# Minibinder variants against ribosomal protein mL53

The target is large ribosomal subunit protein mL53 from Ostreidae.

Target sequence: MKAKGVAINFFTKHITLKPVKQIKFSFDPYKNGVRSIREMMCIVSSPKMIKTNQNVVTKVDIKSDRSSPQMKLDFSDGQTVIFKTENLSTMTIVQKFAKLCRERAEKVTIGESAIFASAKPGKLGKKK

Starting binder sequence: SEERRRQRAKLEQIYRFWQGIARDTARILEAAPDKESPDARNTRESLRMALEMLENLKGNIGKV

All structures and effects are computed predictions, with nothing measured in the laboratory.

## Around target Tyr30 and Gln54

The first variant carries D39G in binder helix 2, where Asp39 rests against target Tyr30 and forms a salt bridge with target Arg66. After D39G, the binder is predicted to hold the target far more tightly than the starting design does, and the variant becomes the template for further edits. Gly39 only grazes target Pro29 and Tyr30, but binder Ser37 and Asn42 gain hydrogen bonds to Tyr30, and binder Lys10 gains one to the backbone of target Gln54. Removing the side chain may let its neighbors settle around Tyr30, outweighing the lost salt bridge.

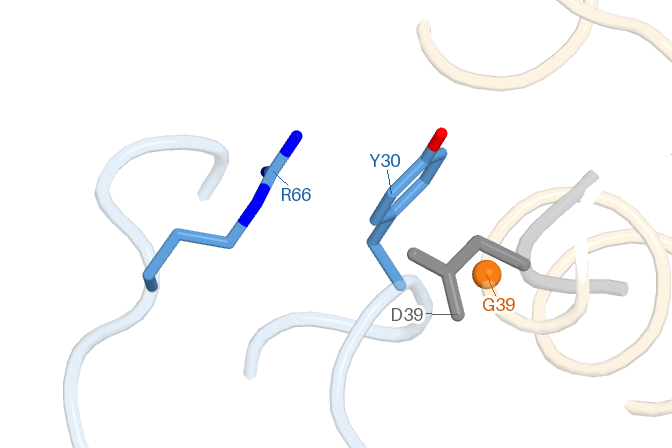
D39G beside target Tyr30 and Arg66, with the old side chain in gray, the new residue in orange and target residues in blue. These views use one predicted model apiece and draw its polar contacts as dashes; the description keeps to bonds found in a majority of the models.

Q7F replaces a helix 1 glutamine that has no stable contact with the target. Its predicted effect is to strengthen binding, and the edit joins the template. Phe7 lies against target Pro47, Ile50, Lys51 and Gln54, and binder Leu11, Ile14 and Asn60 gain contacts on the same patch. The ring probably buries nonpolar surface that glutamine leaves exposed, offsetting contacts lost at target Phe25 and Pro29.

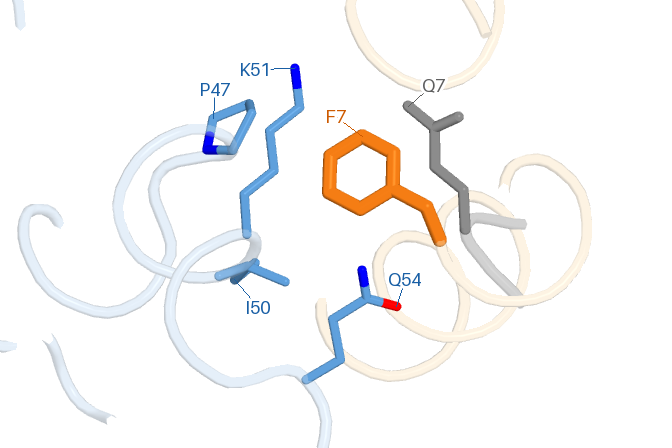
Q7F with target Pro47, Ile50, Lys51 and Gln54.

## Helix 2 at target Pro29

T43M alters binder Thr43, which sits against target Pro29 and shares a backbone-to-backbone hydrogen bond with it. The modelled grip of this variant loosens sharply, so the template keeps threonine. Met43 touches target Pro29 and Tyr30, but the hydrogen bond disappears, and binder Asp24, Thr25 and Ile28 lose packing on target Ile62 or Pro29. The longer side chain may wedge this end of the interface apart.

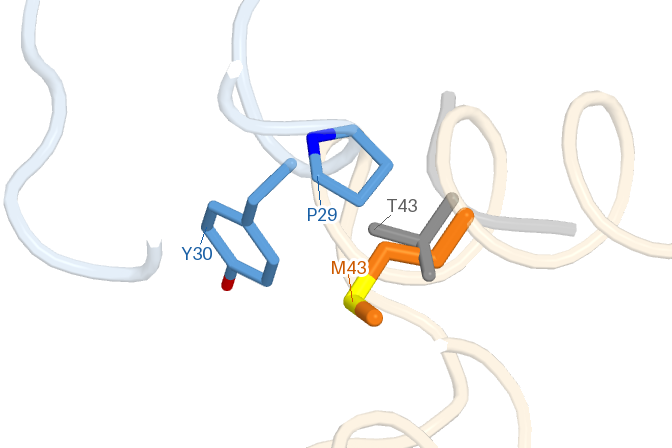
T43M with target Pro29 and Tyr30.

T43I puts isoleucine in place of the same threonine beside target Pro29. After this edit, the binder is expected to hold on about as tightly as the template, which stays unchanged. Ile43 keeps the backbone hydrogen bond and touches both Pro29 and Tyr30 of the target. Isoleucine shares threonine's branching at the beta carbon, suggesting that shape matters more here than the hydroxyl group.

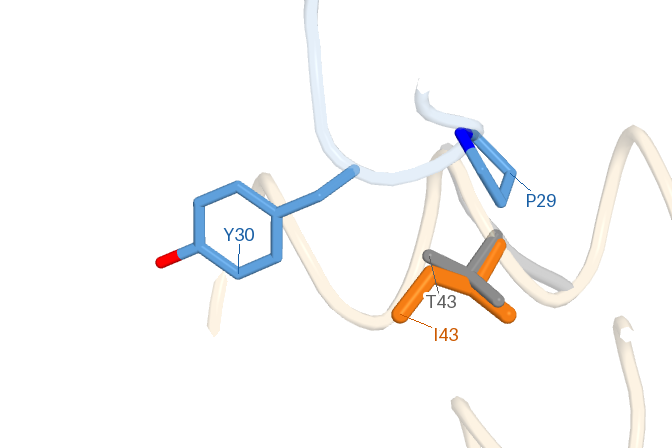
T43I with target Pro29 and Tyr30.

## Along helix 1

W18M replaces binder Trp18, which covers target Met41, Cys42 and Ser45 and hydrogen-bonds to Ser45. The computed effect is to weaken binding greatly, and the edit is dropped. Met18 makes only glancing contact with target Met41. A flexible thioether chain offers neither the broad face of the indole nor its NH donor, and both losses may contribute.

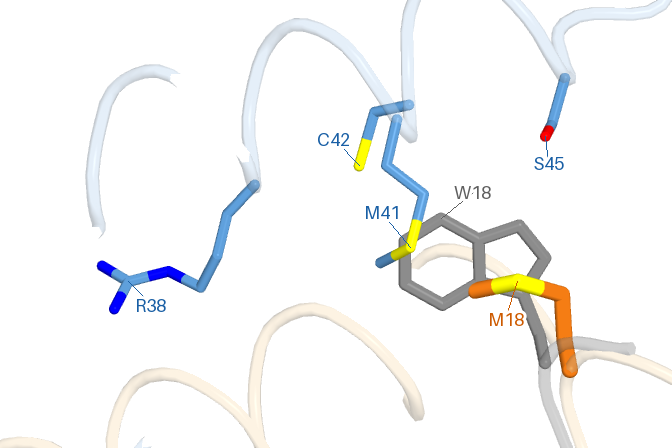
W18M with target Arg38, Met41, Cys42 and Ser45.

I28Y changes a residue late in helix 1 that leans on target Pro29 and Ser64. The variant's predicted grip loosens, and the template retains Ile28. Tyr28 reaches the same target residues, so the contacts do not explain the decline. The larger, flat ring may simply fit less well between these loops.

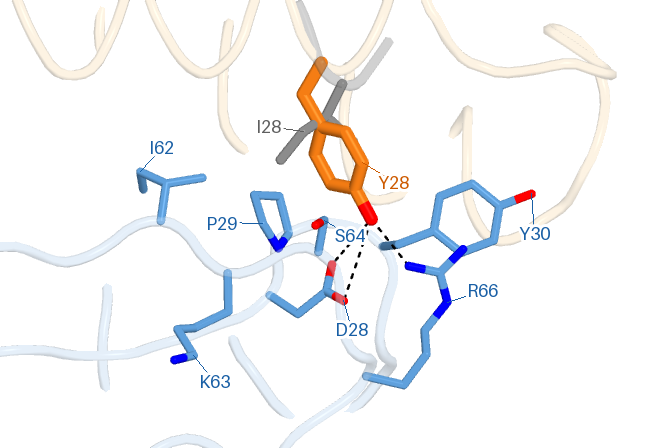
I28Y with target Asp28, Pro29, Tyr30, Ile62, Lys63, Ser64 and Arg66.

R6N lies near the start of helix 1, where Arg6 only brushes target Gln54. With R6N, the binder is predicted to hold the target about as firmly as before, and the edit is not retained. Asn6 is just as marginal a partner for Gln54, so neither length nor charge appears important here.

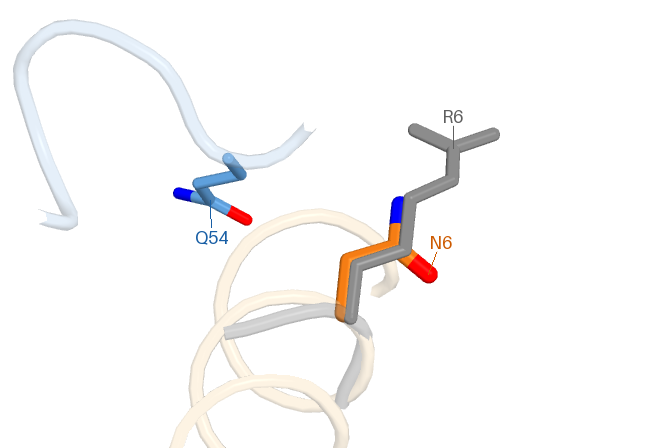
R6N with target Gln54.

## Target Pro29 and the surface around Arg38 and Met41

T43F introduces an aromatic ring where binder Thr43 meets target Pro29 through packing and a backbone hydrogen bond. The edit is predicted to weaken binding severely and is set aside. The variant cannot be placed reliably on the target, leaving its contacts unknown. Together with the methionine and isoleucine variants, it suggests a tight space that suits a compact, beta-branched residue.

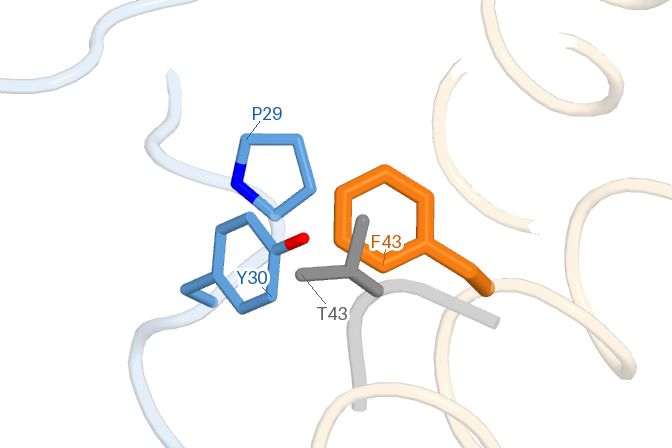
T43F with target Pro29 and Tyr30.

M49Y changes a helix 2 methionine that lies across target Arg38 and Cys42. The computed grip tightens, and M49Y enters the template. Tyr49 keeps both partners and also reaches target Met1, plausibly because its ring presents a broader surface. Shifts elsewhere may matter too: binder Phe17 regains target Phe25, and binder Ile28 and Ala32 meet target Tyr30, although binder Leu11 and Trp18 give up some packing.

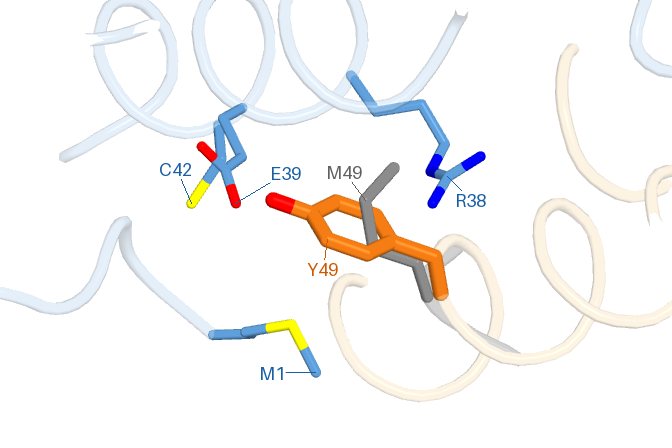
M49Y with target Met1, Arg38, Glu39 and Cys42.

I21V shortens a helix 1 residue nestled among target Met41, Val60 and Ile62. After I21V, the modelled hold is about as tight as the template's, and Ile21 stays. Val21 keeps only the contact with target Val60. The site seems to tolerate losing a carbon when the side chain remains branched and nonpolar.

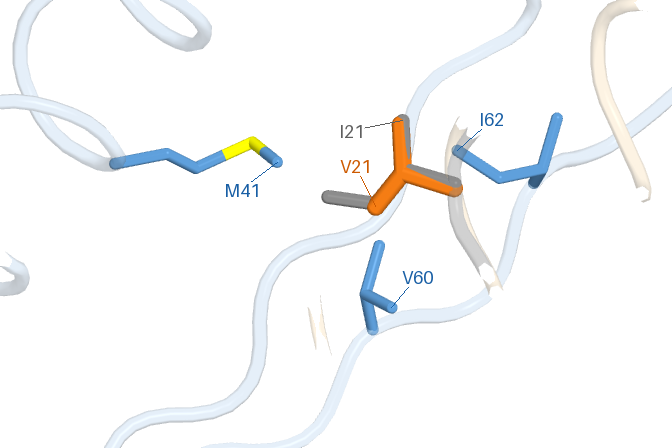
I21V with target Met41, Val60 and Ile62.

Y49L exchanges the binder tyrosine that spans target Met1, Arg38 and Cys42 for leucine. The expected effect is weaker binding, so Tyr49 remains. Leu49 touches Arg38 and Cys42 but misses Met1, and renewed packing of binder Trp18 on target Cys42 and Ser45 does not compensate. Both leucine and methionine trail tyrosine, consistent with a benefit from the ring's reach.

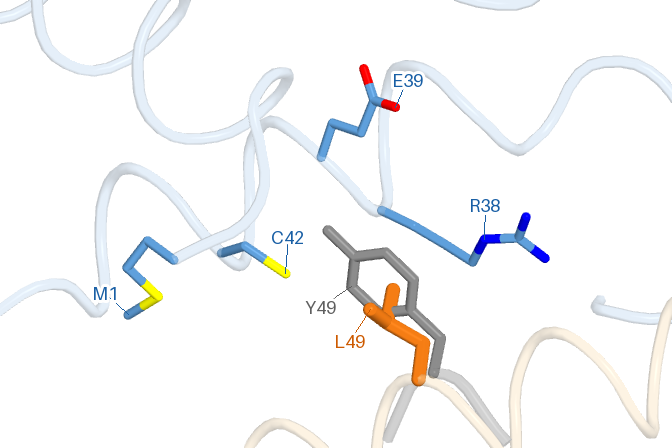
Y49L with target Met1, Arg38, Glu39 and Cys42.

## Polar positions on both helices

N56V falls late in helix 2, where Asn56 makes no persistent contact with the target. The predicted grip neither tightens nor loosens, and the template is unchanged. Val56 also finds no lasting partner, so its added nonpolar surface probably goes unused.

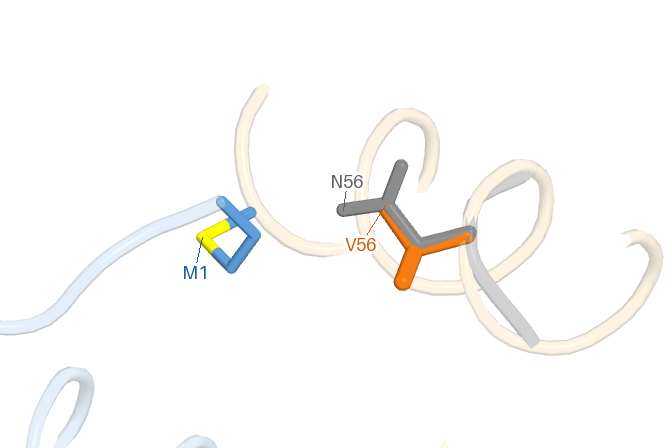
N56V with target Met1.

S46R replaces a small helix 2 serine that hydrogen-bonds to target Arg38. After S46R, the binder is predicted to hold on far more loosely than the template, and the edit is discarded. No dependable bound arrangement emerges for this variant. A long, positive side chain would plausibly crowd the site and repel Arg38, though size and charge cannot be separated here.

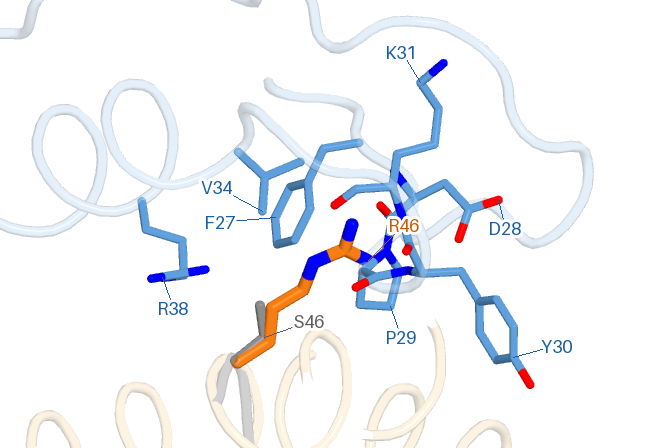
S46R laid onto the template's pose, with target Phe27, Asp28, Pro29, Tyr30, Lys31, Val34 and Arg38.

K10H alters a helix 1 lysine that runs along target Ile50 and Gln54 and hydrogen-bonds to the backbone of target Val56. The edit weakens computed binding, and Lys10 is kept. His10 touches all of these residues and bonds to the backbones of Gln54 and Val56, so local contacts do not account for the result. The loss of lysine's charge and flexibility may contribute, as may a distant lost contact between binder Ile28 and target Ser64.

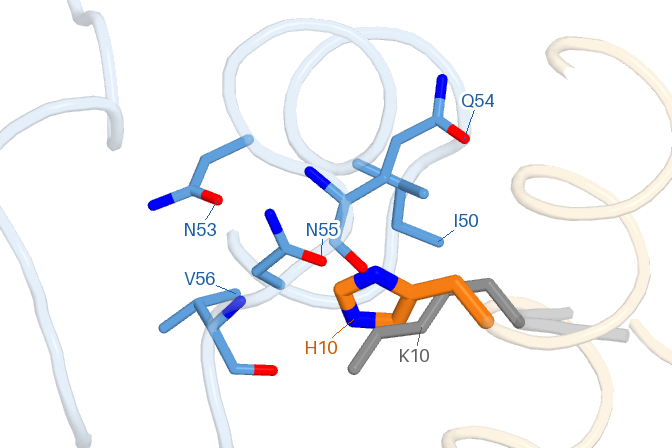
K10H with target Ile50, Asn53, Gln54, Asn55 and Val56.

E45D shortens the helix 2 glutamate that forms a salt bridge with target Arg38. The variant's modelled grip is essentially unchanged, and the template keeps Glu45. Asp45 forms the same salt bridge, probably because the flexible arginine can meet either acid.

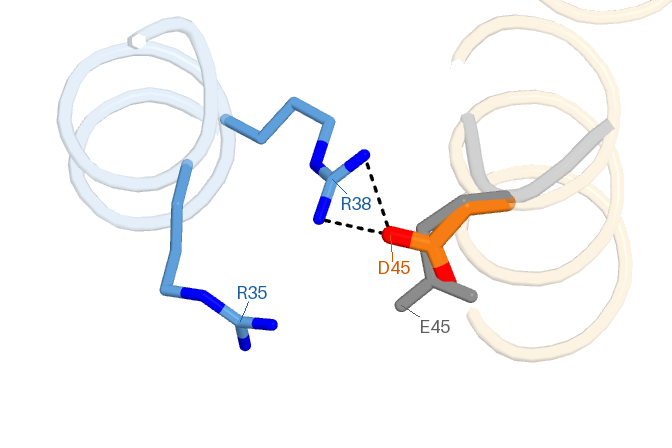
E45D with target Arg35 and Arg38.

## Beside the target Pro29–Tyr30 loop

T25I enlarges a helix 1 threonine that abuts target Pro29. Its predicted effect is to weaken binding, and it is not carried forward. Ile25 still touches Pro29, but binder Phe17 loses target Phe25 and Met41, and binder Ile21 also loses Met41. The extra bulk may shift helix 1 away from this nonpolar patch, at a cost that new contacts from binder Lys10, Leu11 and Trp18 do not repay.

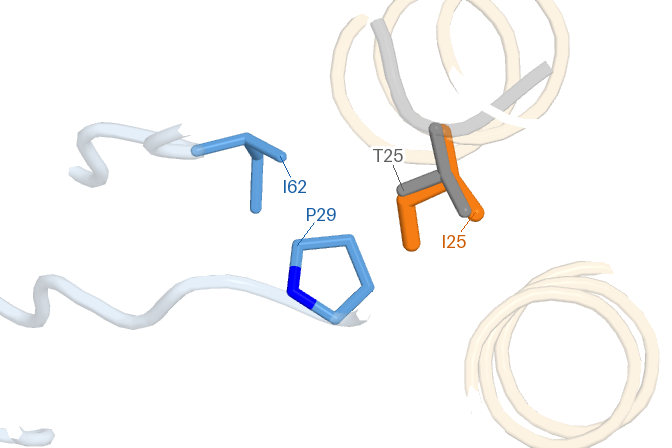
T25I with target Pro29 and Ile62.

A40R places arginine early in helix 2, where Ala40 just skims target Tyr30. After A40R, the binder is expected to hold the target about as tightly as the template, which retains alanine. Arg40 likewise makes little contact with Tyr30, while binder Asn42 adds a hydrogen bond to the backbone of target Lys31. The long side chain probably extends into solvent.

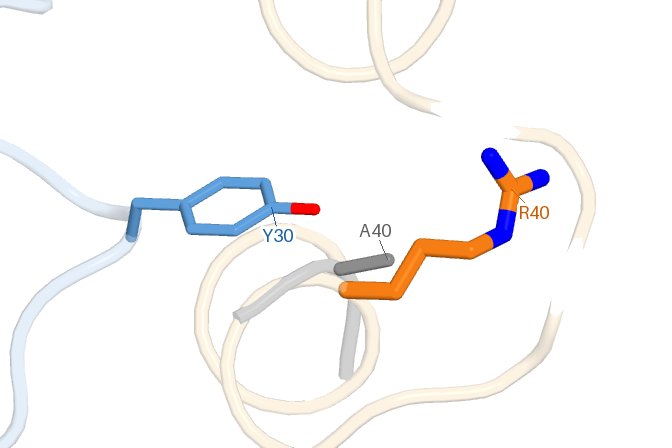
A40R with target Tyr30.

## The whole interface

The highest-ranked variant is Q7F/D39G/M49Y, which has a confidently modelled interface and is predicted to bind far better than the starting design.

Final binder sequence: SEERRRFRAKLEQIYRFWQGIARDTARILEAAPDKESPGARNTRESLRYALEMLENLKGNIGKV

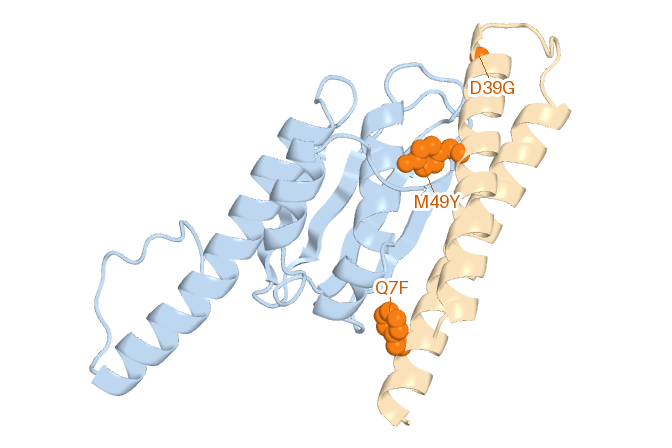
The final complex, with the target in pale blue, the binder in pale orange and the Q7F/D39G/M49Y side chains as orange spheres.

On helix 1, the predictions favor a largely nonpolar face with aromatic anchors: phenylalanine at position 7 against target Pro47 and Ile50, and tryptophan at 18 against target Met41 and Ser45. Binder Phe17, which is not varied, and isoleucine or valine at 21 cover the patch around target Val60. Lysine is preferred to histidine at 10, and extra bulk at 25 or 28 is disfavored.

On helix 2, they favor compact residues beside the target Pro29–Tyr30 loop, with glycine rather than aspartate at 39 and threonine or isoleucine at 43. Around target Arg38, the preferred set is serine at 46, either acid at 45 and tyrosine at 49. Binder positions 6, 40 and 56 appear indifferent to the edits tested. The changes most to avoid, given their large predicted cost to binding, are methionine or phenylalanine at 43, arginine at 46 and methionine in place of Trp18.